The target is an acetyltransferase from Alphaproteobacteria.

Target sequence: MTFSIRPATPADACHLPGVERSAAQVFRTVPELAWLAEGEVLPIEAHHACMEQHACWVAVDGHDRPLGFLSAERCGRDLHILEMSVARQVQGRGLGYRLLACAVAGAREHGLSGLTLTTFCTVAWNAPFYRKAGFHIIAPSALEPHLAARLRQEAEAGFGPGTRCAMRRDVTG

Starting nanobody (VHH), numbered sequentially along the chain: QVQLVESGGGLVQAGGSLRLSCAASGSLSDFDLVGWYRQAPGKQRELVAAIFLNGDPDYADSVKGRFTLSRDNAKNTVYLQMNSLKPEDTAVYYCNVDGTKEYWGQGTQVTVSS

Predicted starting complex, target first:
Amino acid sequence: MTFSIRPATPADACHLPGVERSAAQVFRTVPELAWLAEGEVLPIEAHHACMEQHACWVAVDGHDRPLGFLSAERCGRDLHILEMSVARQVQGRGLGYRLLACAVAGAREHGLSGLTLTTFCTVAWNAPFYRKAGFHIIAPSALEPHLAARLRQEAEAGFGPGTRCAMRRDVTG
Amino acid sequence: QVQLVESGGGLVQAGGSLRLSCAASGSLSDFDLVGWYRQAPGKQRELVAAIFLNGDPDYADSVKGRFTLSRDNAKNTVYLQMNSLKPEDTAVYYCNVDGTKEYWGQGTQVTVSS
């Protein structure tokens, strides 16, 4: 099966919650995070908002069915990744990296200086995965207000202390 | 438009080495991600190795320690050095670049005999 990456269209939005729920099943392999497999997903209207900013991409199969996505929004000088998900059955095939490459190109096209996200610091498909893509963990003392607020919201939602981090990649060049 | 042309494939005995090259018709520095994929008969295409501009290379578990990916932006070429080859490495190998658009090479056959 061959996959293509393309900008998302409004017709894709209704499929993306299902892709995120499928992707979240990987959390069942980490006992302390298994509760995330049943957690809330980014709603359709959030994906529409990302599409309005030209900051949503999908990975599609040969029938143009979305099996992965990256949805982002502009925050200051950076493009903030709200969610990147790849359906469980097609994980481990490089689709996350290809979606990130599109986001880097999109940030440059918008004249932005970087990409940001929040993720688990030590889970293999999280921070270590993003380090390979040129992201670095932002020290708490250097957090911009938007990222600090997001980490506080995550802590209020039940994430354990010190388990989440903010990361940034520079895209100027 | 960018064309990618793979070369360096062929037949080699187990334990041998091959170096694959992927020549790009345009500037590789325009593409944040370059990679090598492979597809064995009856299998799905899988990622072998990938590297972001200013990132570190990442490898499939099955090839770590044996394969080395490099990109030479000045020569617009991507390389895959394949050492200690095994029969299970037999596949068509594809070069890929991603950015604003994605491009794929035509593939080069690697066959490892036991």

All structures and binding effects described here are computed estimates, and none has been tested experimentally.

## Design 1: Phe52→Val

Predicted binding affinity following Phe52→Val turned out far lower than for the starting nanobody, which served as the first baseline. The binder's Phe52, in CDR2, had rested against Tyr97, Leu100, Ala101 and Ala133, a largely hydrophobic patch on the target's helices. With valine there, the complex could not be modeled reliably. Valine is also hydrophobic, but it is short and branches close to the backbone, so it probably could not cover the surface that the ring had. The baseline kept Phe52.

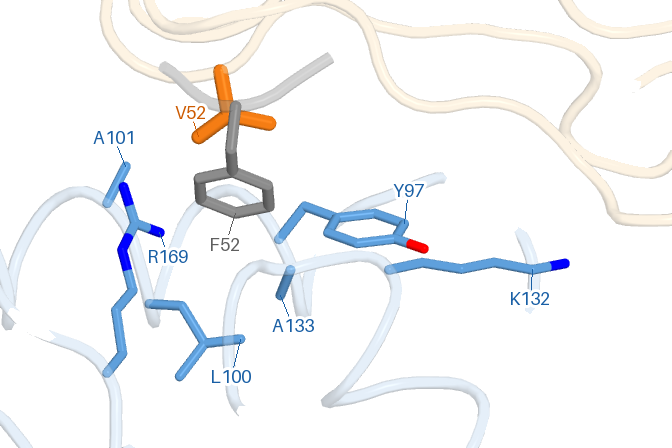
Phe52→Val beside target residues Tyr97, Leu100, Ala101 and Ala133, with the old side chain in gray, the new one in orange and the target's residues in blue. Each close-up shows one of several predicted models, with close polar atoms joined by dashes; a bond that most other predictions lack is treated as absent in the text.

## Design 2: Leu53→Trp

With Leu53→Trp, binding to the target was predicted to be much poorer. This CDR2 leucine had only grazed the target's Arg108, and the tryptophan found no consistent partner on the target at all. Losing so marginal a contact does not explain so large a drop. The bulky indole may have disturbed the loop that presents the neighboring Phe52. The mutation was dropped.

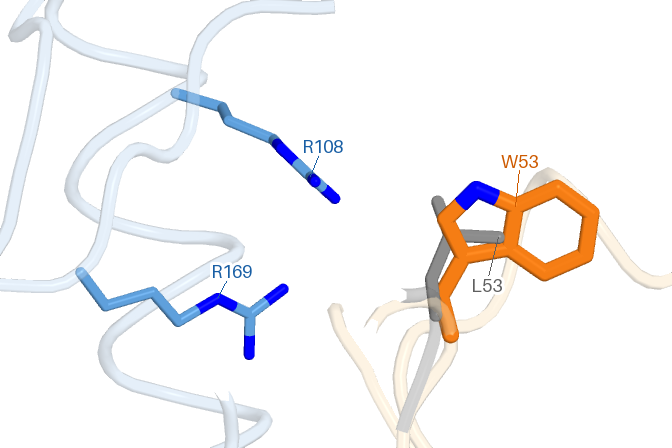
Leu53→Trp with the target's Arg108 and Arg169.

## Design 3: Phe52→Gly

In the Phe52→Gly variant, modeled recognition of the target was far poorer than in the baseline, and no dependable binding arrangement emerged. Glycine has no side chain to offer the target's Tyr97, Leu100, Ala101 and Ala133, and it also makes the backbone more flexible. As with valine, the simplest reading was that this patch needed the surface of the ring. Phe52 stayed.

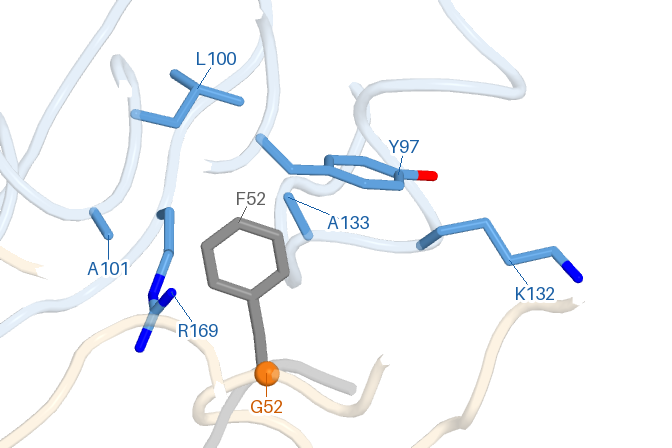
Phe52→Gly laid onto the earlier design's pose, with target residues Tyr97, Leu100, Ala101 and Ala133.

## Design 4: Gly55→Ala

As for Gly55→Ala, the binder ended up with much worse predicted binding. Gly55 in CDR2 had only brushed the target's Lys132 and Gly134, yet adding a methyl group left the nanobody without a convincing placement. Glycine can adopt backbone angles that other residues find costly, and it fits where chains approach closely. Either could have mattered here, since the backbones of the binder's adjacent Asp56 and Pro57 had hydrogen-bonded to the target's Lys132. The glycine was retained.

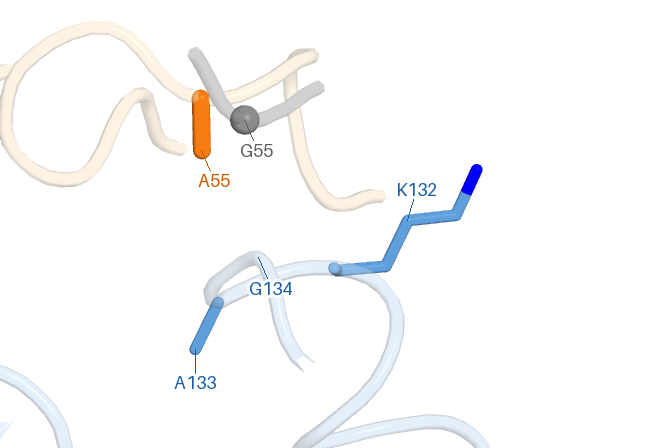
Gly55→Ala with the target's Lys132, Ala133 and Gly134.

## Design 5: Phe52→Ile

In the Phe52→Ile variant, the computed interaction with the target was severely weakened. Isoleucine is larger than valine and strongly hydrophobic, but it too gave no trustworthy model of the complex. This suggested that the patch around the target's Tyr97 and Ala101 selected for shape, and that a branched aliphatic group was a poor substitute for a flat ring. The baseline was unchanged.

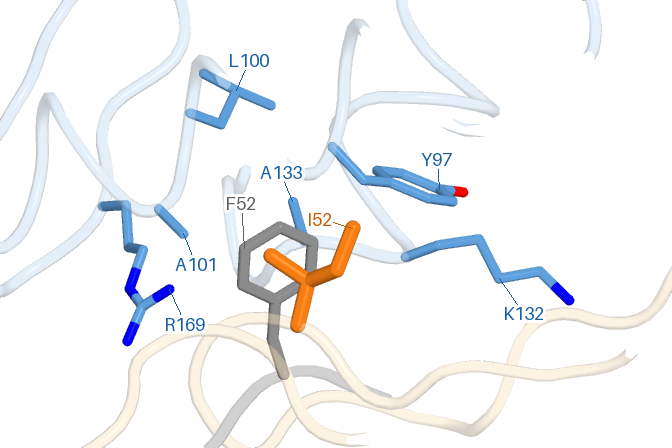
Phe52→Ile superimposed on the earlier design's pose, with target residues Tyr97, Leu100, Ala101 and Ala133.

## Design 6: Phe52→Trp and Asp58→Met

For Phe52→Trp with Asp58→Met, the prediction was weaker binding than the baseline. Tryptophan covered the same target patch as phenylalanine and reached Arg169 as well. Methionine, also in CDR2, still lay against the target's Tyr97 and Lys132, but it lacked the carboxylate that had hydrogen-bonded to the tyrosine and formed a salt bridge with the lysine.

Elsewhere, the binder's Tyr37 gained contact with the target's Arg98. However, the binder's Asp32 lost its salt bridge to Arg169, Leu33 lost contact with Ala101, and Asp56 lost its backbone hydrogen bond to Lys132. The larger ring may have shifted the fit, or the missing polar bonds may have been the main cost. The two mutations could not be judged separately, and neither was kept.

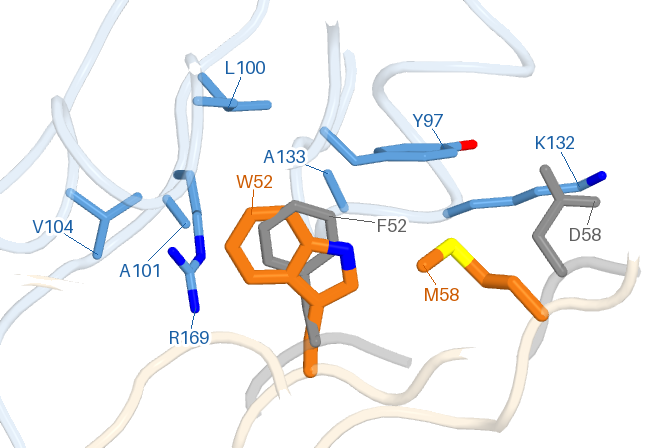
Phe52→Trp and Asp58→Met with target residues including Tyr97, Ala101, Lys132 and Arg169.

## Design 7: Asp32→Glu

Binding affinity following Asp32→Glu was predicted to be higher. In CDR1, Asp32 had touched the target's Val104 and formed salt bridges with Arg108 and Arg169. Glutamate kept the Val104 contact and the Arg169 bridge and added packing against Ala101 and Ala105, although the Arg108 bridge was absent from this model. The extra methylene probably let the side chain lie along the helix while still bringing a negative charge to a basic part of the target. This design became the baseline.

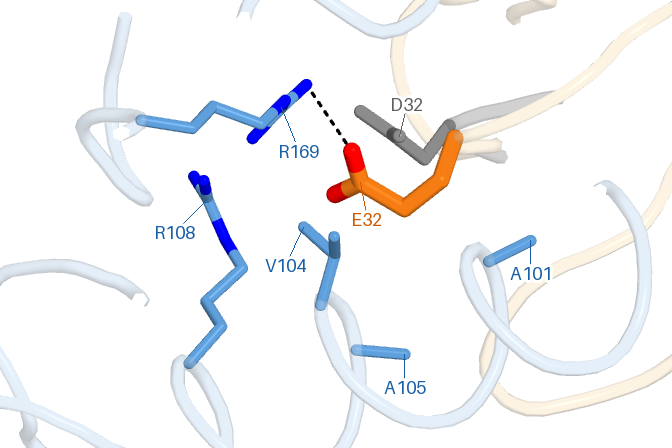
Asp32→Glu with the target's Ala101, Val104, Ala105, Arg108 and Arg169.

## Design 8: Asn54→Glu and Glu102→Gln

When Asn54→Glu and Glu102→Gln were made together, binding was expected to be better than in the new baseline. In CDR2, Asn54 had touched Gly173 at the target's C-terminus, whereas Glu54 lay against Arg169, a suitable neighbor for an acid. In CDR3, Glu102 had formed a salt bridge with the target's Arg98. Gln102 held that arginine through a hydrogen bond instead, and it also packed against the target's Ile5 and hydrogen-bonded to its backbone. An amide can both donate and accept hydrogen bonds, which may have suited this spot between a strand and a helix.

The binder's Glu32 lost its contact with the target's Ala105 along the way. The gain could not be assigned to either mutation alone, and both were carried forward.

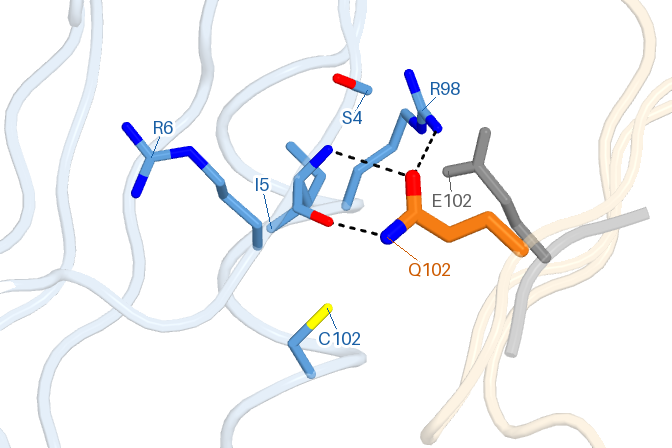
Glu102→Gln with target residues including Ile5 and Arg98.

## Design 9: Phe52→Leu

In the Phe52→Leu variant, predicted recognition of the target fell far below the baseline. Leucine still touched the target's Tyr97, Leu100, Ala101 and Ala133, so its own contacts did not explain the result. The visible losses were elsewhere: the binder's Leu33 came away from Ala101, and Gln102 lost both its packing and its hydrogen bond with Ile5. Touching the same residues may not have been enough to seat the nanobody as the ring had. Phe52 was kept.

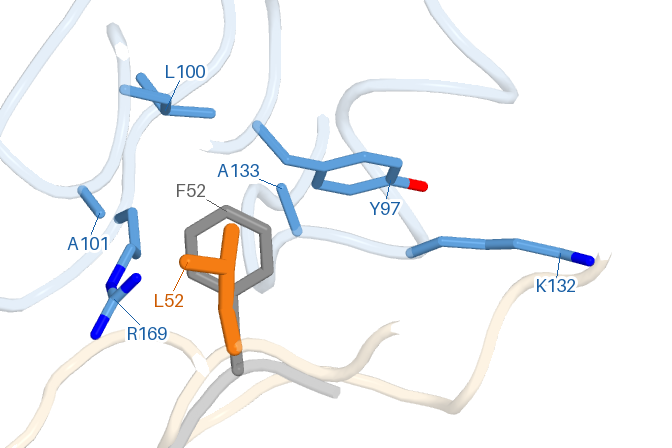
Phe52→Leu with target residues including Tyr97, Leu100, Ala101 and Ala133.

## Design 10: Phe52→Leu and Gly55→Val

As for Phe52→Leu combined with Gly55→Val, the binder ended up binding far worse in the prediction, with no reliable orientation on the target. The pair removed the ring from the target's hydrophobic patch and put a branched side chain where glycine had skimmed Lys132 and Gly134. Leucine had already been costly alone, so valine's share was unclear, though it evidently offered no rescue. Both were discarded.

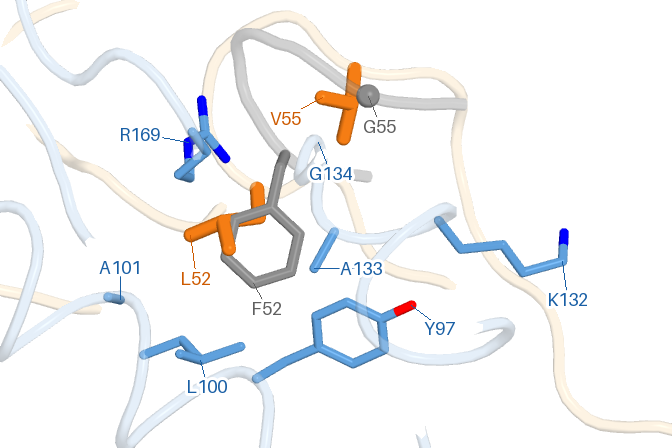
Phe52→Leu and Gly55→Val with target residues including Tyr97, Ala101, Lys132 and Gly134.

## Design 11: Thr100→Met

In the Thr100→Met variant, the modeled interaction with the target was preserved at about the baseline level. Thr100 in CDR3 had made only glancing contact with the target's Ala105 and Glu109, and the longer methionine packed against both. The added contact brought no clear benefit, perhaps because ordering a flexible side chain beside a charged residue cost about as much as it returned. The baseline kept threonine.

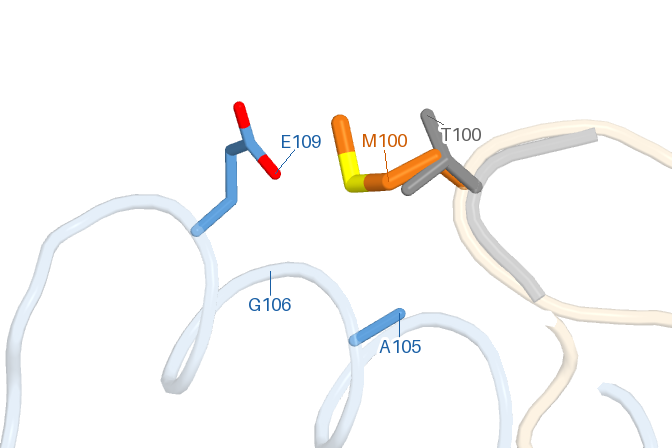
Thr100→Met with the target's Ala105, Gly106 and Glu109.

## Design 12: Leu33→Ile

For Leu33→Ile, the computed verdict was much weaker binding than the baseline. Leu33 in CDR1 had nestled against the target's Tyr97, Arg98 and Ala101, on the helix also contacted by the binder's Phe52. With isoleucine, no credible complex was obtained. The two residues are isomers with similar hydrophobicity, so shape was the likely problem: moving the branch nearer the backbone could have spoiled a close fit or altered the loop. Leucine stayed.

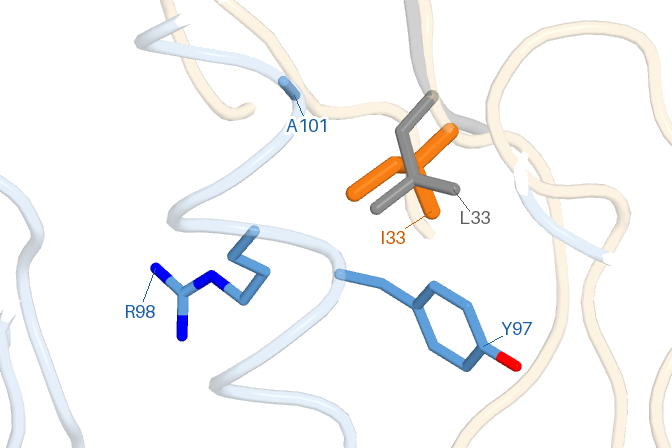
Leu33→Ile with the target's Tyr97, Arg98 and Ala101.

## Design 13: Glu32→Tyr and Leu33→Tyr

Predicted affinity following Glu32→Tyr and Leu33→Tyr came out far lower, and the nanobody could not be placed with confidence. In the baseline, Glu32 had packed against the target's Ala101 and Val104 and formed salt bridges with both Arg108 and Arg169, while Leu33 sat against Tyr97, Arg98 and Ala101. The tyrosines removed the negative charge and put bulky rings where slimmer side chains had met the helix. Lost charge pairing, crowding or both could have been responsible. Neither mutation was adopted.

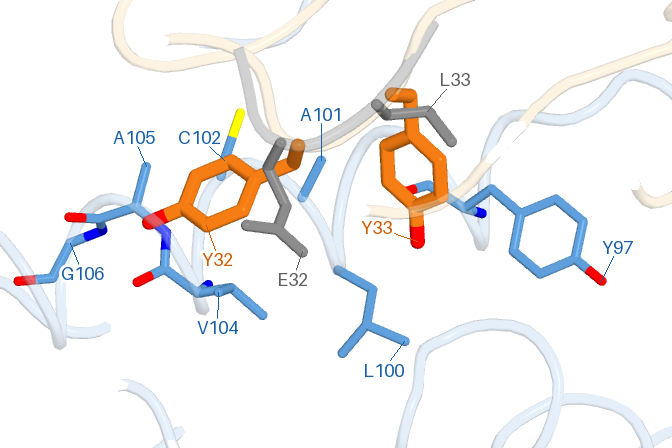
Glu32→Tyr and Leu33→Tyr laid onto the earlier design's pose, with target residues including Tyr97, Ala101, Val104 and Ala105.

## Design 14: Gly55→Val and Asp58→Glu

With Gly55→Val and Asp58→Glu, binding was likely to be much poorer, as the prediction yielded no well-defined complex. Asp58 had hydrogen-bonded to the target's Tyr97 and rested against both that ring and Lys132. Glutamate kept the charge but lengthened the side chain, which might have misplaced the hydrogen bond. However, even alanine had been very costly at the binder's position 55, so valine could plausibly have accounted for the whole drop. The design said little about Glu58 itself, and the baseline stood.

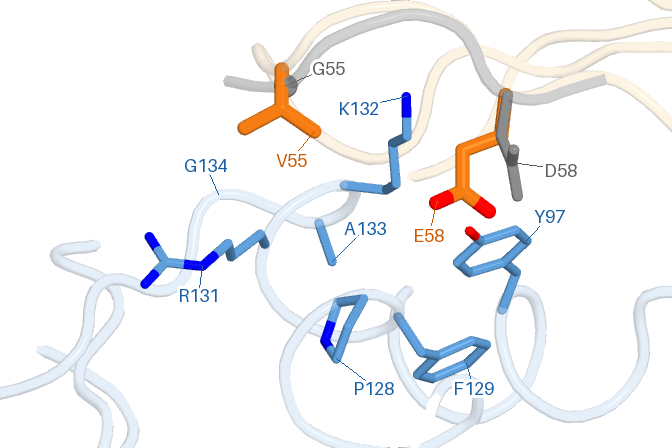
Asp58→Glu and Gly55→Val superimposed on the earlier design's pose, with target residues including Tyr97, Lys132 and Gly134.

## Design 15: Glu54→Asn and Thr100→Pro

In the variant with Glu54→Asn and Thr100→Pro, computed recognition of the target was poorer than in the baseline. Returning to asparagine removed the charge and replaced packing against the target's Arg169 with faint contact to Arg169 and Gly134. Pro100 packed against the target's Ala105, as did the binder's Glu32, but Gln102 lost its packing and hydrogen bond with Ile5. Proline restricts the backbone and may have pulled CDR3 out of position. The result was consistent with a useful role for Glu54 but did not isolate it, and both mutations were dropped.

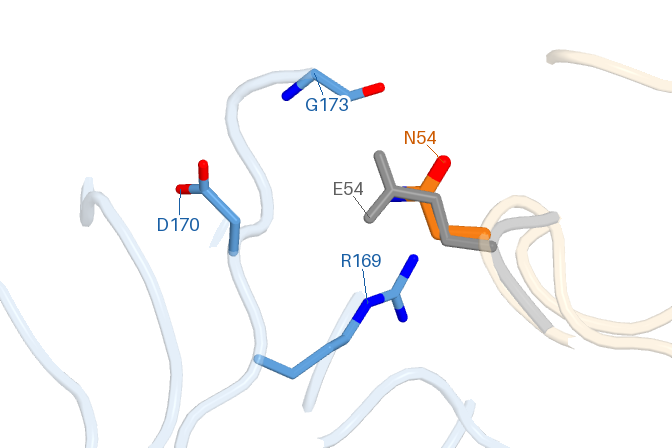
Glu54→Asn with the target's Arg169, Asp170 and Gly173.

## Design 16: Asp98→Val

As for Asp98→Val, the binder ended up with better predicted binding. The binder's Asp98, in CDR3, had packed against the target's Arg98 and formed a salt bridge with it. Valine gave up the bridge, kept the packing and added contact with the target's Ala101. The binder's Thr100 also settled against Ala105 and Glu109. Arginine has an aliphatic stem beneath its charged tip, and that stem together with Ala101 probably suited a small hydrophobic residue better than a carboxylate, which is costly to strip of water. The mutation was kept.

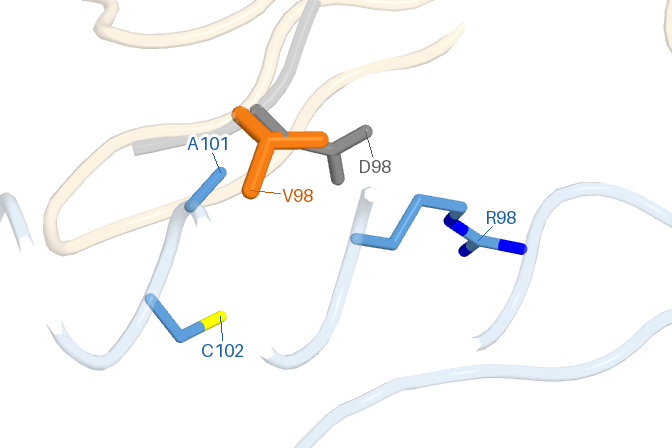
The binder's Asp98→Val with the target's Arg98, Ala101 and Cys102.

## What the target wants from a binder

Design 16 was the best overall, with a confidently modeled interface and far better predicted binding than the start. It carried Asp32→Glu, Asn54→Glu, Asp98→Val and Glu102→Gln.

Final sequence: QVQLVESGGGLVQAGGSLRLSCAASGSLSDFELVGWYRQAPGKQRELVAAIFLEGDPDYADSVKGRFTLSRDNAKNTVYLQMNSLKPEDTAVYYCNVVGTKQYWGQGTQVTVSS

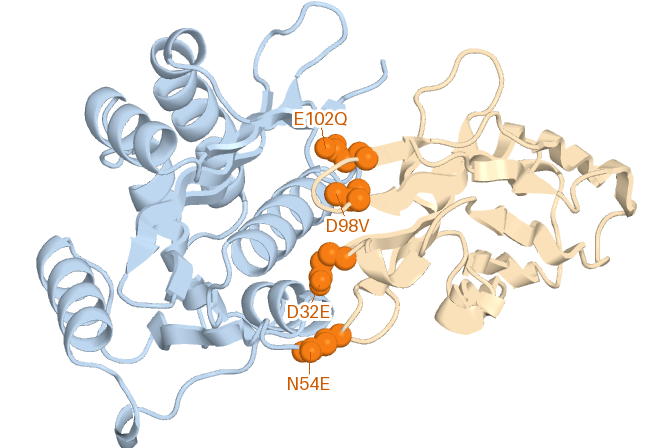
The whole final complex, with the target in pale blue, the binder in pale orange and the side chains that differ from the start as orange spheres.

The predictions favored a closely fitted hydrophobic center against the target's Tyr97, the stem of Arg98, Ala101 and Ala133. On the binder, that meant phenylalanine at 52, leucine at 33 and a small hydrophobic residue, valine, at 98. Gly55 also appeared important despite its minimal contact, probably for the shape of CDR2.

Around that center, the models favored acids facing the target's Arg108 and Arg169. In the final complex, the binder's Glu32 formed salt bridges with both, and Glu54 paired with Arg169 while making a backbone hydrogen bond to Gly134. The binder's Asp58 hydrogen-bonded to Tyr97, the Pro57 backbone to Lys132, and Gln102 to the backbone of Ile5, although the individual value of positions 54, 58 and 102 was never isolated. In the framework, Gln44 and Leu47 contacted the target's Met1 and Gly94, respectively, but were not varied.

The predictions argued against replacing the binder's Phe52 with glycine or a branched aliphatic residue, adding a side chain at 55, or using tryptophan at 53, isoleucine at 33 or paired tyrosines at 32 and 33. Extra contact from methionine at 100 earned nothing clear. Nor did every target arginine call for an acid: the favored design kept carboxylates at Arg108 and Arg169, but met Arg98 with nonpolar packing.